# Exploring a nanobody interface with terminase

The target was terminase: MKNKAKVKRELLNRIDEENSIQVEKVERYLNLLELYYQLDEAIEEFGTMITTINGSQKFTKPNPAIAEKNKINSSLIALGKDLGLDFNPPKIDNSNTGYSKSDLT

The starting nanobody, numbered sequentially along its chain, was: EVQLVESGGGLVQPGGSLRLSCAASGFTFSGYSMSWVRQAPGKGLEWIGRISRYGYINYNPSLKSLVTISRDNSKNTLYLQMNSLRAEDTATYYCARGSWFVPTLSGYLGDNPDYWGQGTTVTVSS

Computed backbone of the complex, before any changes:
Amino acid sequence: MKNKAKVKRELLNRIDEENSIQVEKVERYLNLLELYYQLDEAIEEFGTMITTINGSQKFTKPNPAIAEKNKINSSLIALGKDLGLDFNPPKIDNSNTGYSKSDLT
Amino acid sequence: EVQLVESGGGLVQPGGSLRLSCAASGFTFSGYSMSWVRQAPGKGLEWIGRISRYGYINYNPSLKSLVTISRDNSKNTLYLQMNSLRAEDTATYYCARGSWFVPTLSGYLGDNPDYWGQGTTVTVSS
């Protein structure tokens, strides 16, 4: 993940860093996000279809990273809502972002 | 021809540390995931961990506190740092080039490595 330190700083700025429960949620979010990017790498490296060799036989199946990525994305969305990312984007820019409650929900 | 050559094995006392190296040639090292696997005398193969071409590392949970995997793409070299070694860590240690690998919340999915080194022997004995 190219911007892990920046993303961590932005997430920490949205919480009370003295609140250890909120800090733990940020760490879980970052761990899931790192796994999400590792799954992107697996798809990029091995493609959307994978060939498994069992003895002299070959089997082609969808890359399991696709299904795992969908599971991680659901968890990231849920934890992001818990951290308030839907309503308070991490950007410092005061310009209108186009976000509204109806756009995010 | 793909070649993987492990080095750095030997005799070490319990509680000691050892760093293994694996020199790679015959392929674009930076483009591949790499793995460490070990085999104790009379036992089956035990996966230690892997490092992706981007530097992400996944460990066998039972060994995670004992080992550190790293790579230096400029030297085409894979490393295994082992600490607090015990007699049960006596084994032949193999460097291997990865096949497909998918990390999951509960572990991983993947195939066996496609190329293996000859191994380097580590003996932990007083």
């Amino acid at each position: 993940m190219k911007n892990k330190a920046k993303v961590k700083r932005e997430l920490l700025n949205r919480i009370d860093e003295e609140n250890s429960i909120q800090v733990e949620k940020v760490e879980r979010y970052l761990n899931l996000l790192e796994l999400y990017y590792q799954l992107d790498e697996a798809i990029e490296e091995f493609g959307t279809m994978i060939t498994t060799i069992n003895g002299s036989q070959k089997f082609t199946k969808p890359n399991p990273a696709i299904a795992e990525k969908n599971k991680i994305n659901s968890s990231l969305i849920a934890l992001g809502k818990d951290l308030g990312l839907d309503f308070n984007p991490p950007k410092i820019d005061n310009s209108n972002t186009g976000y509204s409650k109806s756009d995010l929900t | 021809e793909v070649q993987l050559v492990e080095s750095g094995g030997g005799l070490v006392q319990p509680g000691g540390s050892l760093r293994l190296s694996c020199a790679a040639s015959g392929f674009t090292f930076s483009g591949y995931s790499m793995s460490w696997v070990r085999q104790a005398p009379g036992k089956g193969l035990e996966w230690i961990g892997r490092i992706s071409r981007y530097g992400y590392i996944n460990y066998n949970p039972s060994l995670k506190s004992l080992v550190t995997i790293s790579r230096d793409n400029s030297k085409n070299t894979l490393y295994l740092q082992m600490n607090s070694l015990r007699a049960e860590d006596t084994a032949t240690y193999y460097c291997a080039r990865g096949s497909w690998f998918v990390p999951t919340l509960s572990g991983y999915l993947g195939d066996n490595p496609d190329y293996w080194g000859q191994g380097t022997t580590v003996t932990v004995s007083s």

All structures here were computed rather than measured, and each change in binding reflects a model's assessment of the predicted interface.

## Aromatic side chains in the binding loops

The first variant combined S33Y, Y56T and T104G, and computed binding went down sharply. In the starting binder, Tyr56 in CDR2 lay against the target's Glu34, Gln38 and Glu41 and hydrogen-bonded to the backbone of its Met1. Binder Thr104 rested on target Glu68, while binder Ser33 only grazed target Glu45. The variant could not be placed reliably on the target, so its contacts were unknown and no single substitution could be blamed. The starting nanobody remained the working design.

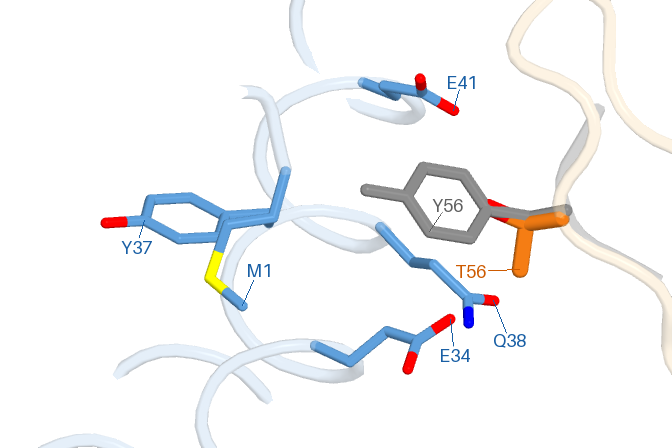
Y56T is overlaid on the earlier pose near target Met1, Glu34, Gln38 and Glu41, with the old side chain in gray, the new one in orange and target residues in blue. Only one of the repeated predictions is pictured each time, with dashes for its possible hydrogen bonds; the description keeps to bonds found in a majority of the models.

Y56S, W100F and D111I together also brought a large predicted loss. Besides removing the ring at binder position 56, they shrank Trp100, a CDR3 residue nestled among the target's Phe46, Ile50, Lys61 and Pro64. They also replaced the binder's acidic Asp111, at the fringe of the target strand from Thr51 to Ile53, with a hydrophobic residue. No dependable structure emerged to show which change mattered.

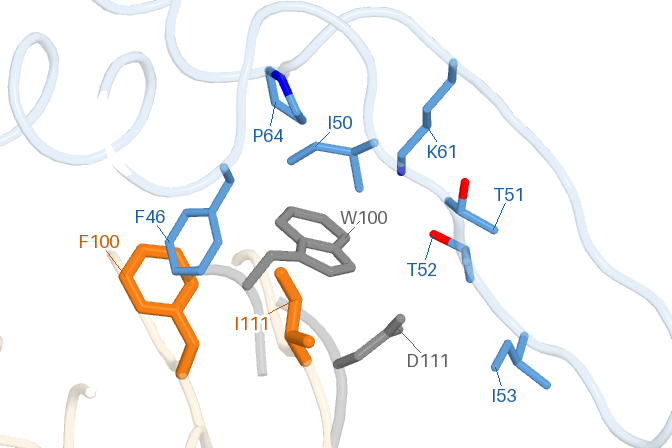
W100F and D111I are overlaid on the earlier pose beside target Phe46, Ile50, Thr52, Lys61 and Pro64.

## Charged residues facing target Glu45 and Thr52

With R53Y alone, the modelled interface deteriorated badly. The binder's Arg53 had leaned on Glu45, part of an acidic stretch of target helix. Tyrosine replaced a flexible, positive side chain with a stiff, neutral ring, which plausibly suited that surface less well, although its own placement was uncertain.

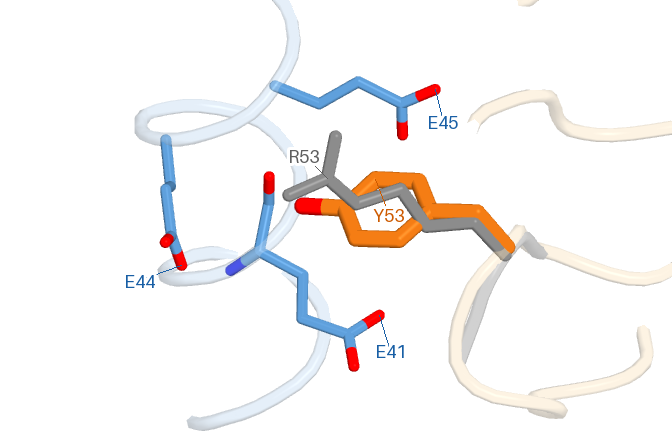
R53Y is shown on the earlier pose with target Glu41, Glu44 and Glu45.

R53K, at the same position, gave a predicted gain. Lysine kept both the positive charge and the contact with target Glu45. Nearby, the binder's Arg50 formed a salt bridge to that glutamate, and the binder's Tyr54 shifted its packing from target Glu41 to Glu45. The benefit may therefore have come from how the neighbors settled around the lysine. This variant became the working design.

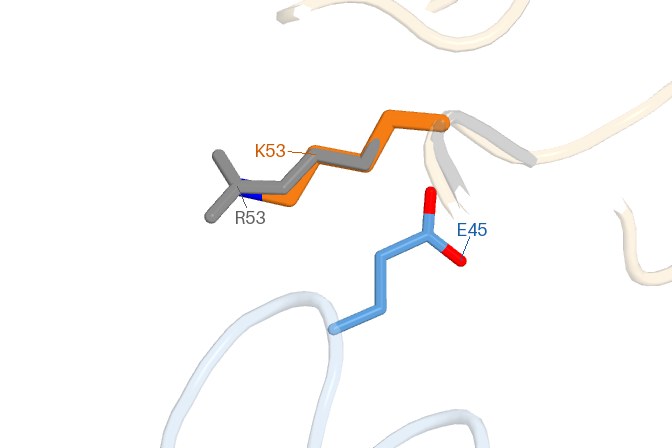
R53K is shown beside target Glu45, with the old binder laid onto the new pose.

Next came D111Q, which was expected to hurt binding greatly. In the new working design, binder Asp111 sat against target Thr52 and made a hydrogen bond to it. Glutamine can form hydrogen bonds too, but it is longer and uncharged, so reach or charge may have mattered. The variant's pose was too uncertain to tell.

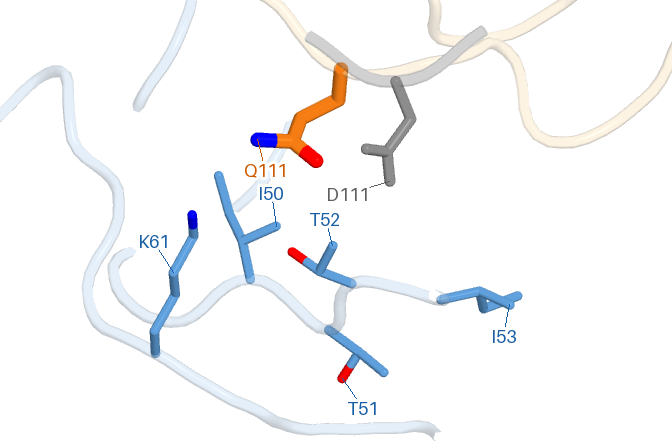
D111Q appears beside target Ile50, Thr51, Thr52, Ile53 and Lys61.

R50G sent computed binding steeply down. Glycine has no side chain with which to replace the salt bridge from binder Arg50 to target Glu45, and it can also loosen the backbone. Either effect could explain why no convincing complex was predicted.

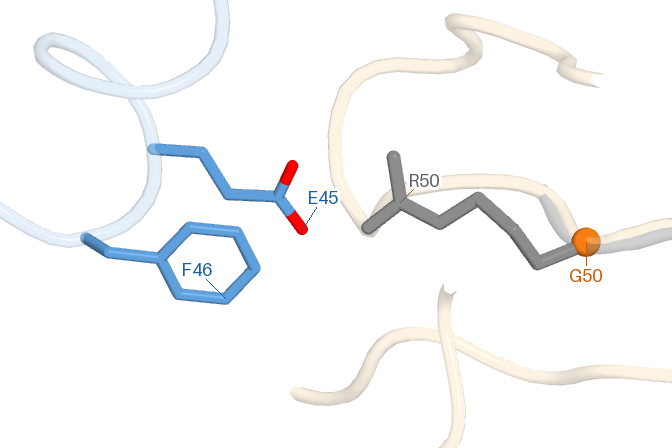
R50G is overlaid on the earlier pose near target Glu45 and Phe46.

Reversing the charge with R50D produced a large predicted loss as well, again without a reliable pose. An aspartate would be expected to repel the target's Glu45 where arginine had attracted it. Taken together, the two substitutions suggested that binder position 50 needed a long, positive side chain.

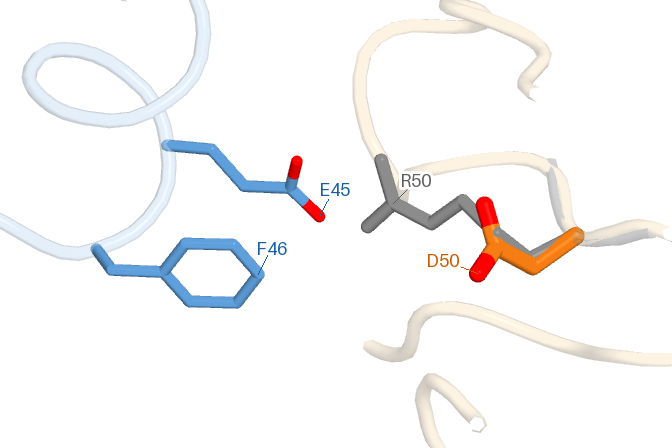
R50D is drawn on the earlier pose facing target Glu45 and Phe46.

## Binder position 56 and the CDR3 loop

The combination of Y56D, W100F and F101Y made the modelled interface much worse. Binder Tyr56 had been resting on target Glu41, so aspartate there risked bringing like charges together. In CDR3, phenylalanine offered less surface than Trp100, and tyrosine added a hydroxyl to Phe101, which had only brushed target Ala42 and Phe46. These effects could not be separated, and the new contacts were unresolved.

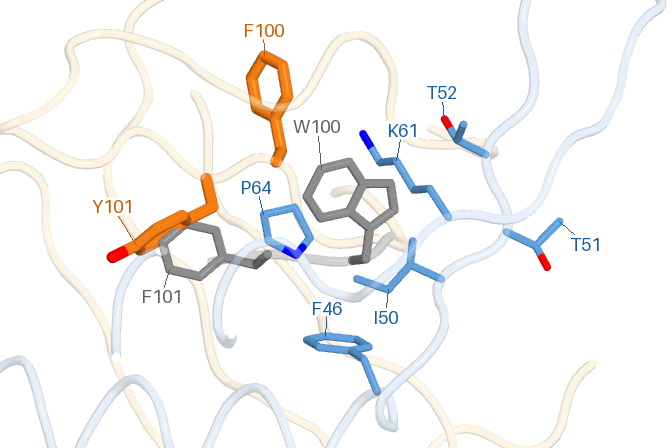
W100F and F101Y are overlaid on the earlier pose among target Phe46, Ile50, Lys61 and Pro64.

The combination of K53R, Y56T and S99L made the modelled interface much better. Where binder Tyr56 had simply lain against target Glu41, the smaller Thr56 hydrogen-bonded to it and packed against target Gln38. The binder's Ser52 and Tyr54 also regained their starting contacts with Glu41, a hydrogen bond and packing respectively. Binder Arg53 met target Glu45 as lysine had, and binder Leu99, like the serine before it, hardly reached target Phe46.

The arrangement around Glu41 offered a plausible explanation, but no variant isolated Y56T, which had also been part of the first, unfavorable combination. Leu99 might have helped shape CDR3 without adding a contact. This variant became the working design, with position 53 back to its original arginine.

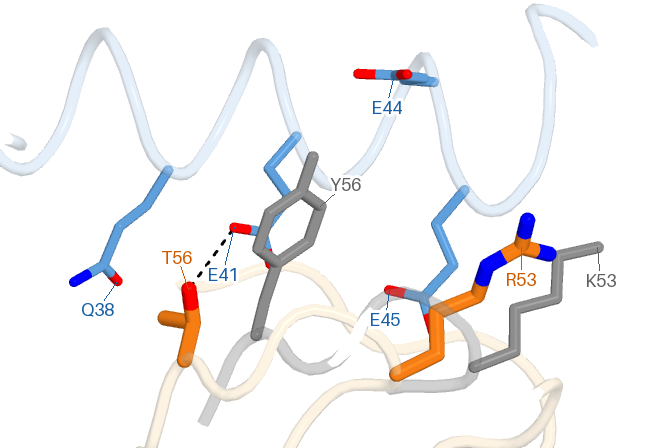
Y56T and K53R are shown along target Gln38, Glu41, Glu44 and Glu45.

T104S caused a steep fall in computed binding. The binder's Thr104 had packed against target Glu68, and serine kept its hydroxyl while giving up just a methyl group. That methyl may have supplied packing or steadied the loop, but there was no trustworthy pose to account for so large an effect.

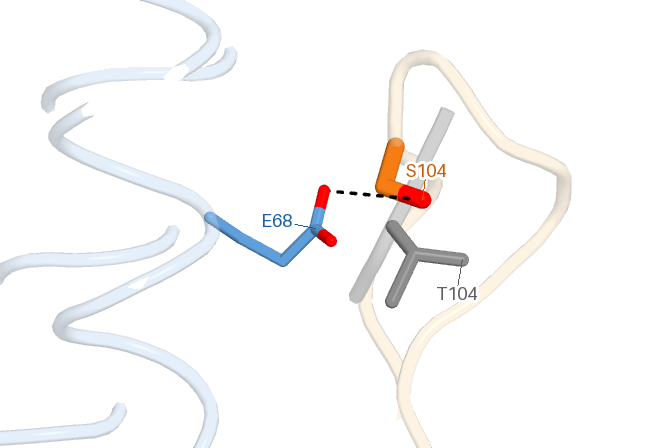
T104S is shown next to target Glu68.

W100Y was expected to hurt binding considerably. The binder's new tyrosine still touched target Phe46, Ile50 and Pro64, but it made a hydrogen bond to target Lys61 in place of tryptophan's packing. Lysine has a long hydrocarbon stem beneath its charged tip, and covering it with a broad double ring was apparently worth more than the added polar bond.

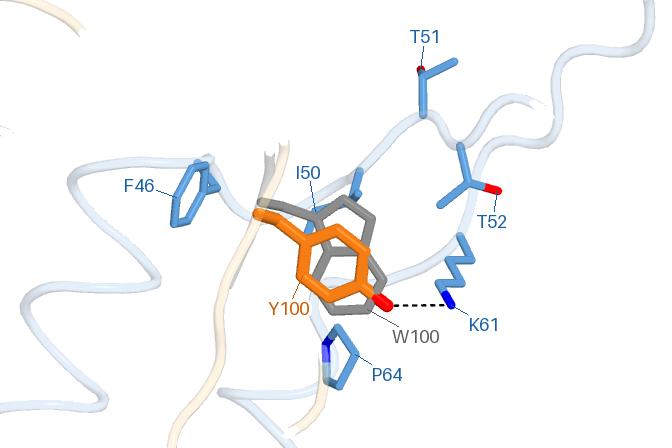
W100Y sits among target Phe46, Ile50, Lys61 and Pro64.

## CDR2 along the acidic helix

Changing CDR2 with R53N, Y54F and T56A led to a large predicted loss. Binder Arg53 had contacted target Glu45, binder Tyr54 had lain across target Glu41, Glu44 and Glu45, and binder Thr56 had hydrogen-bonded to Glu41. Stripping a positive charge and two hydroxyls probably left the loop poorly matched to this polar surface. The complex was too uncertain to reveal more.

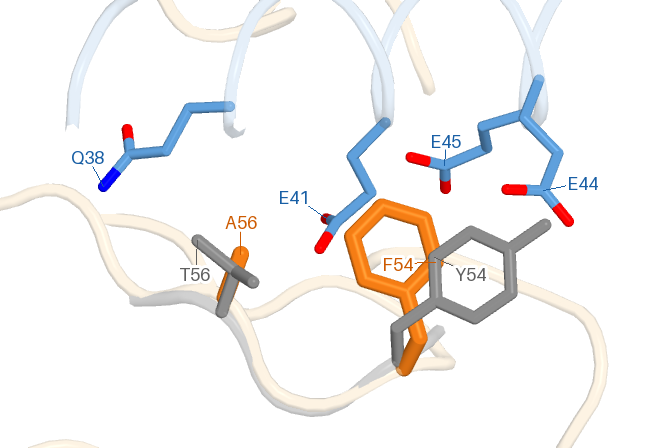
Y54F and T56A are overlaid on the earlier pose by target Gln38, Glu41, Glu44 and Glu45.

With T56H, computed binding dropped a long way. Histidine preserved both the packing against target Gln38 and the hydrogen bond to target Glu41. However, binder Ser52 lost its own hydrogen bond to Glu41, and binder Tyr54 lost its packing against target Glu44. The bulkier ring seemed to keep its contacts at its neighbors' expense.

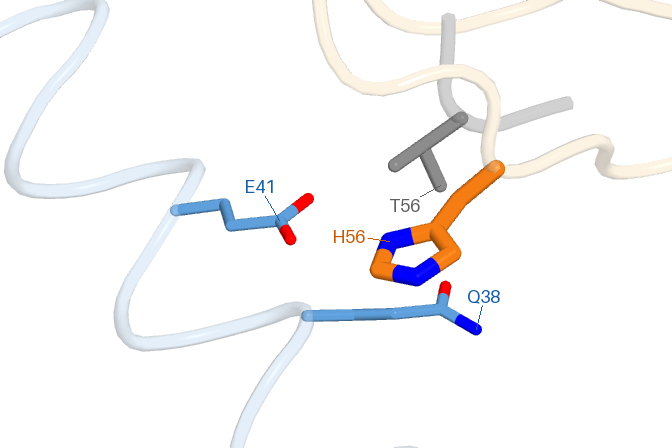
T56H is shown with target Gln38 and Glu41.

## CDR3 around target Pro64

The modelled interface deteriorated sharply with W100L. Leucine at this binder position still reached target Phe46, Ile50 and Pro64, but no longer Lys61. As with tyrosine, the result suggested that the site favored tryptophan's full breadth, and that a hydrophobic side chain alone was not enough.

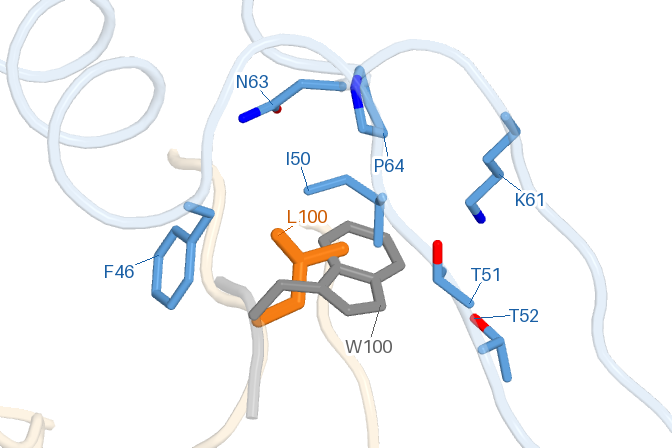
W100L is surrounded by target Phe46, Ile50, Lys61, Asn63 and Pro64.

F101P, V102L and L109V together were expected to do substantial harm. Binder Val102 had fitted against target Pro64 and Ala65, binder Leu109 had also met Pro64, and binder Phe101 had made only glancing contact. Resizing two packing residues while adding a proline may have distorted CDR3, but no clear pose emerged and the individual effects remained unknown.

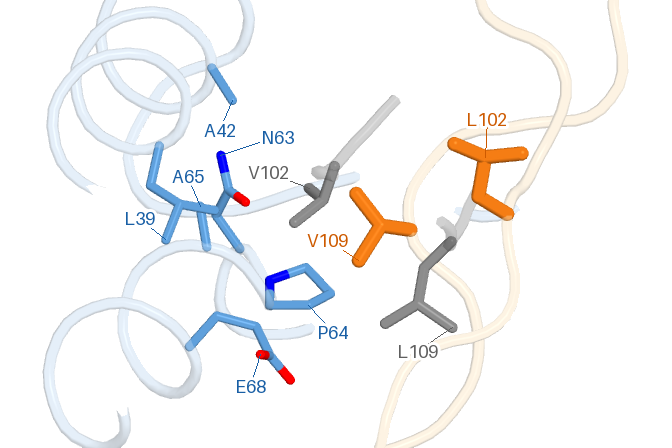
L109V and V102L are overlaid on the earlier pose near target Leu39, Ala42, Pro64 and Ala65.

A heavy predicted loss followed W100P, and the binder could no longer be positioned with confidence. Proline's small ring could hardly span the target patch that Trp100 had covered, from Phe46 and Ile50 to Lys61 and Pro64. Its restricted backbone may also have bent the loop.

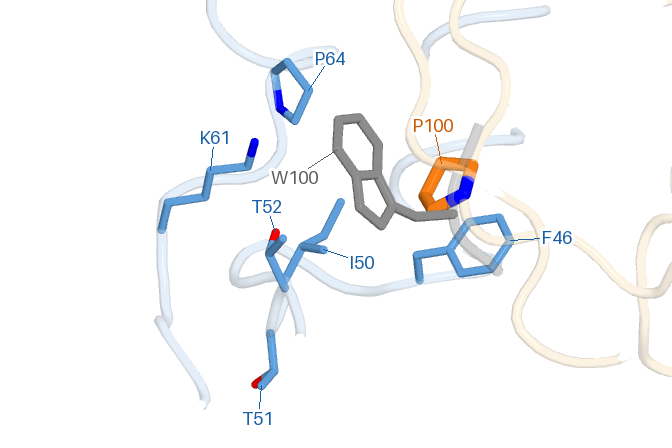
W100P is shown against target Phe46, Ile50, Lys61 and Pro64.

## Polar contacts from target Gln38 to Glu45

S33G, in the binder's CDR1, left computed binding essentially unchanged. Serine and glycine both only skimmed target Glu45, suggesting that the serine hydroxyl contributed little. The working design kept Ser33.

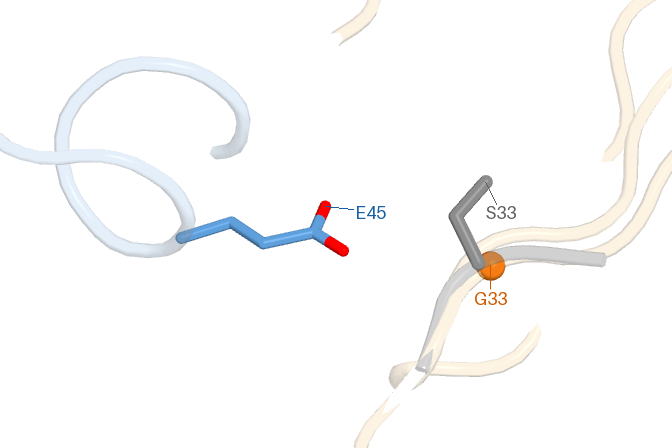
S33G is shown near target Glu45.

R53N on its own drove computed binding far down, leaving the pose uncertain. Asparagine is polar, but it is shorter than the binder's Arg53 and has no charge to complement target Glu45. This fitted the earlier variants at the position, where lysine had served well and neutral tyrosine had not.

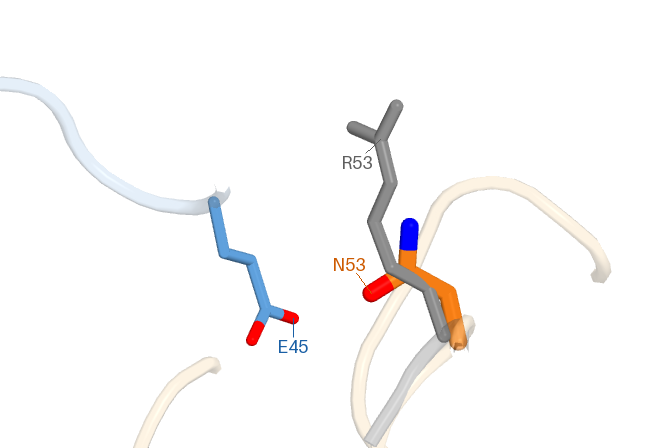
R53N is overlaid on the earlier pose beside target Glu45.

T56S gave a predicted loss, though a smaller one than T56H. Like threonine, the binder's serine touched target Gln38 and hydrogen-bonded to target Glu41, so the contacts did not explain the difference. Threonine's methyl group may have filled space or helped orient the hydroxyl. Thr56 was retained.

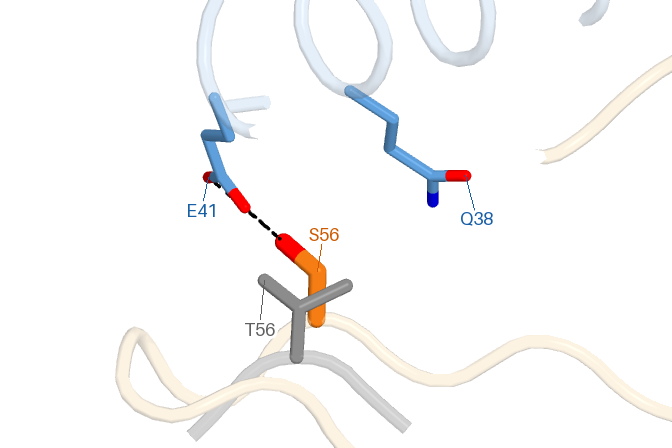
T56S appears alongside target Gln38 and Glu41.

## The whole interface

The best design overall was the variant made with K53R, Y56T and S99L: EVQLVESGGGLVQPGGSLRLSCAASGFTFSGYSMSWVRQAPGKGLEWIGRISRYGTINYNPSLKSLVTISRDNSKNTLYLQMNSLRAEDTATYYCARGLWFVPTLSGYLGDNPDYWGQGTTVTVSS

Because K53R undid the earlier R53K, it differed from the start only by Y56T and S99L. Its computed binding was far better than the starting nanobody's, and its interface was predicted with moderate confidence.

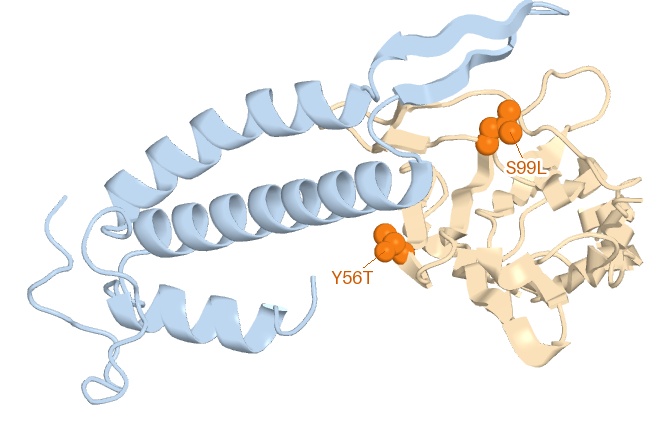
The final complex shows the target in pale blue and the binder in pale orange, with the Y56T and S99L side chains as orange spheres.

Along the target's acidic helix, the predictions favored a positive, polar CDR2. Binder Arg50 formed a salt bridge to target Glu45, and binder position 53 suited arginine or lysine. Binder Tyr54 lay across the glutamates, while binder Ser52 and Thr56 hydrogen-bonded to target Glu41 and binder Asn58 to target Gln38. At position 56, threonine was preferred to both the smaller serine and the larger histidine.

In CDR3, the predictions favored tryptophan at position 100, spanning target Phe46, Ile50, Lys61 and Pro64. The binder's Val102 and Leu109 added hydrophobic packing around Pro64, and its Pro103 and Leu105 covered target Leu35 and, respectively, Leu39 and Ile72, although none of these four was tested alone. Binder Thr104 was preferred against target Glu68, and binder Asp111 beside target Thr52.

The changes to avoid, according to these predictions, were removing the positive charge at binder position 50 or 53, shrinking Trp100, and assuming that swaps as modest as T104S or D111Q would be harmless.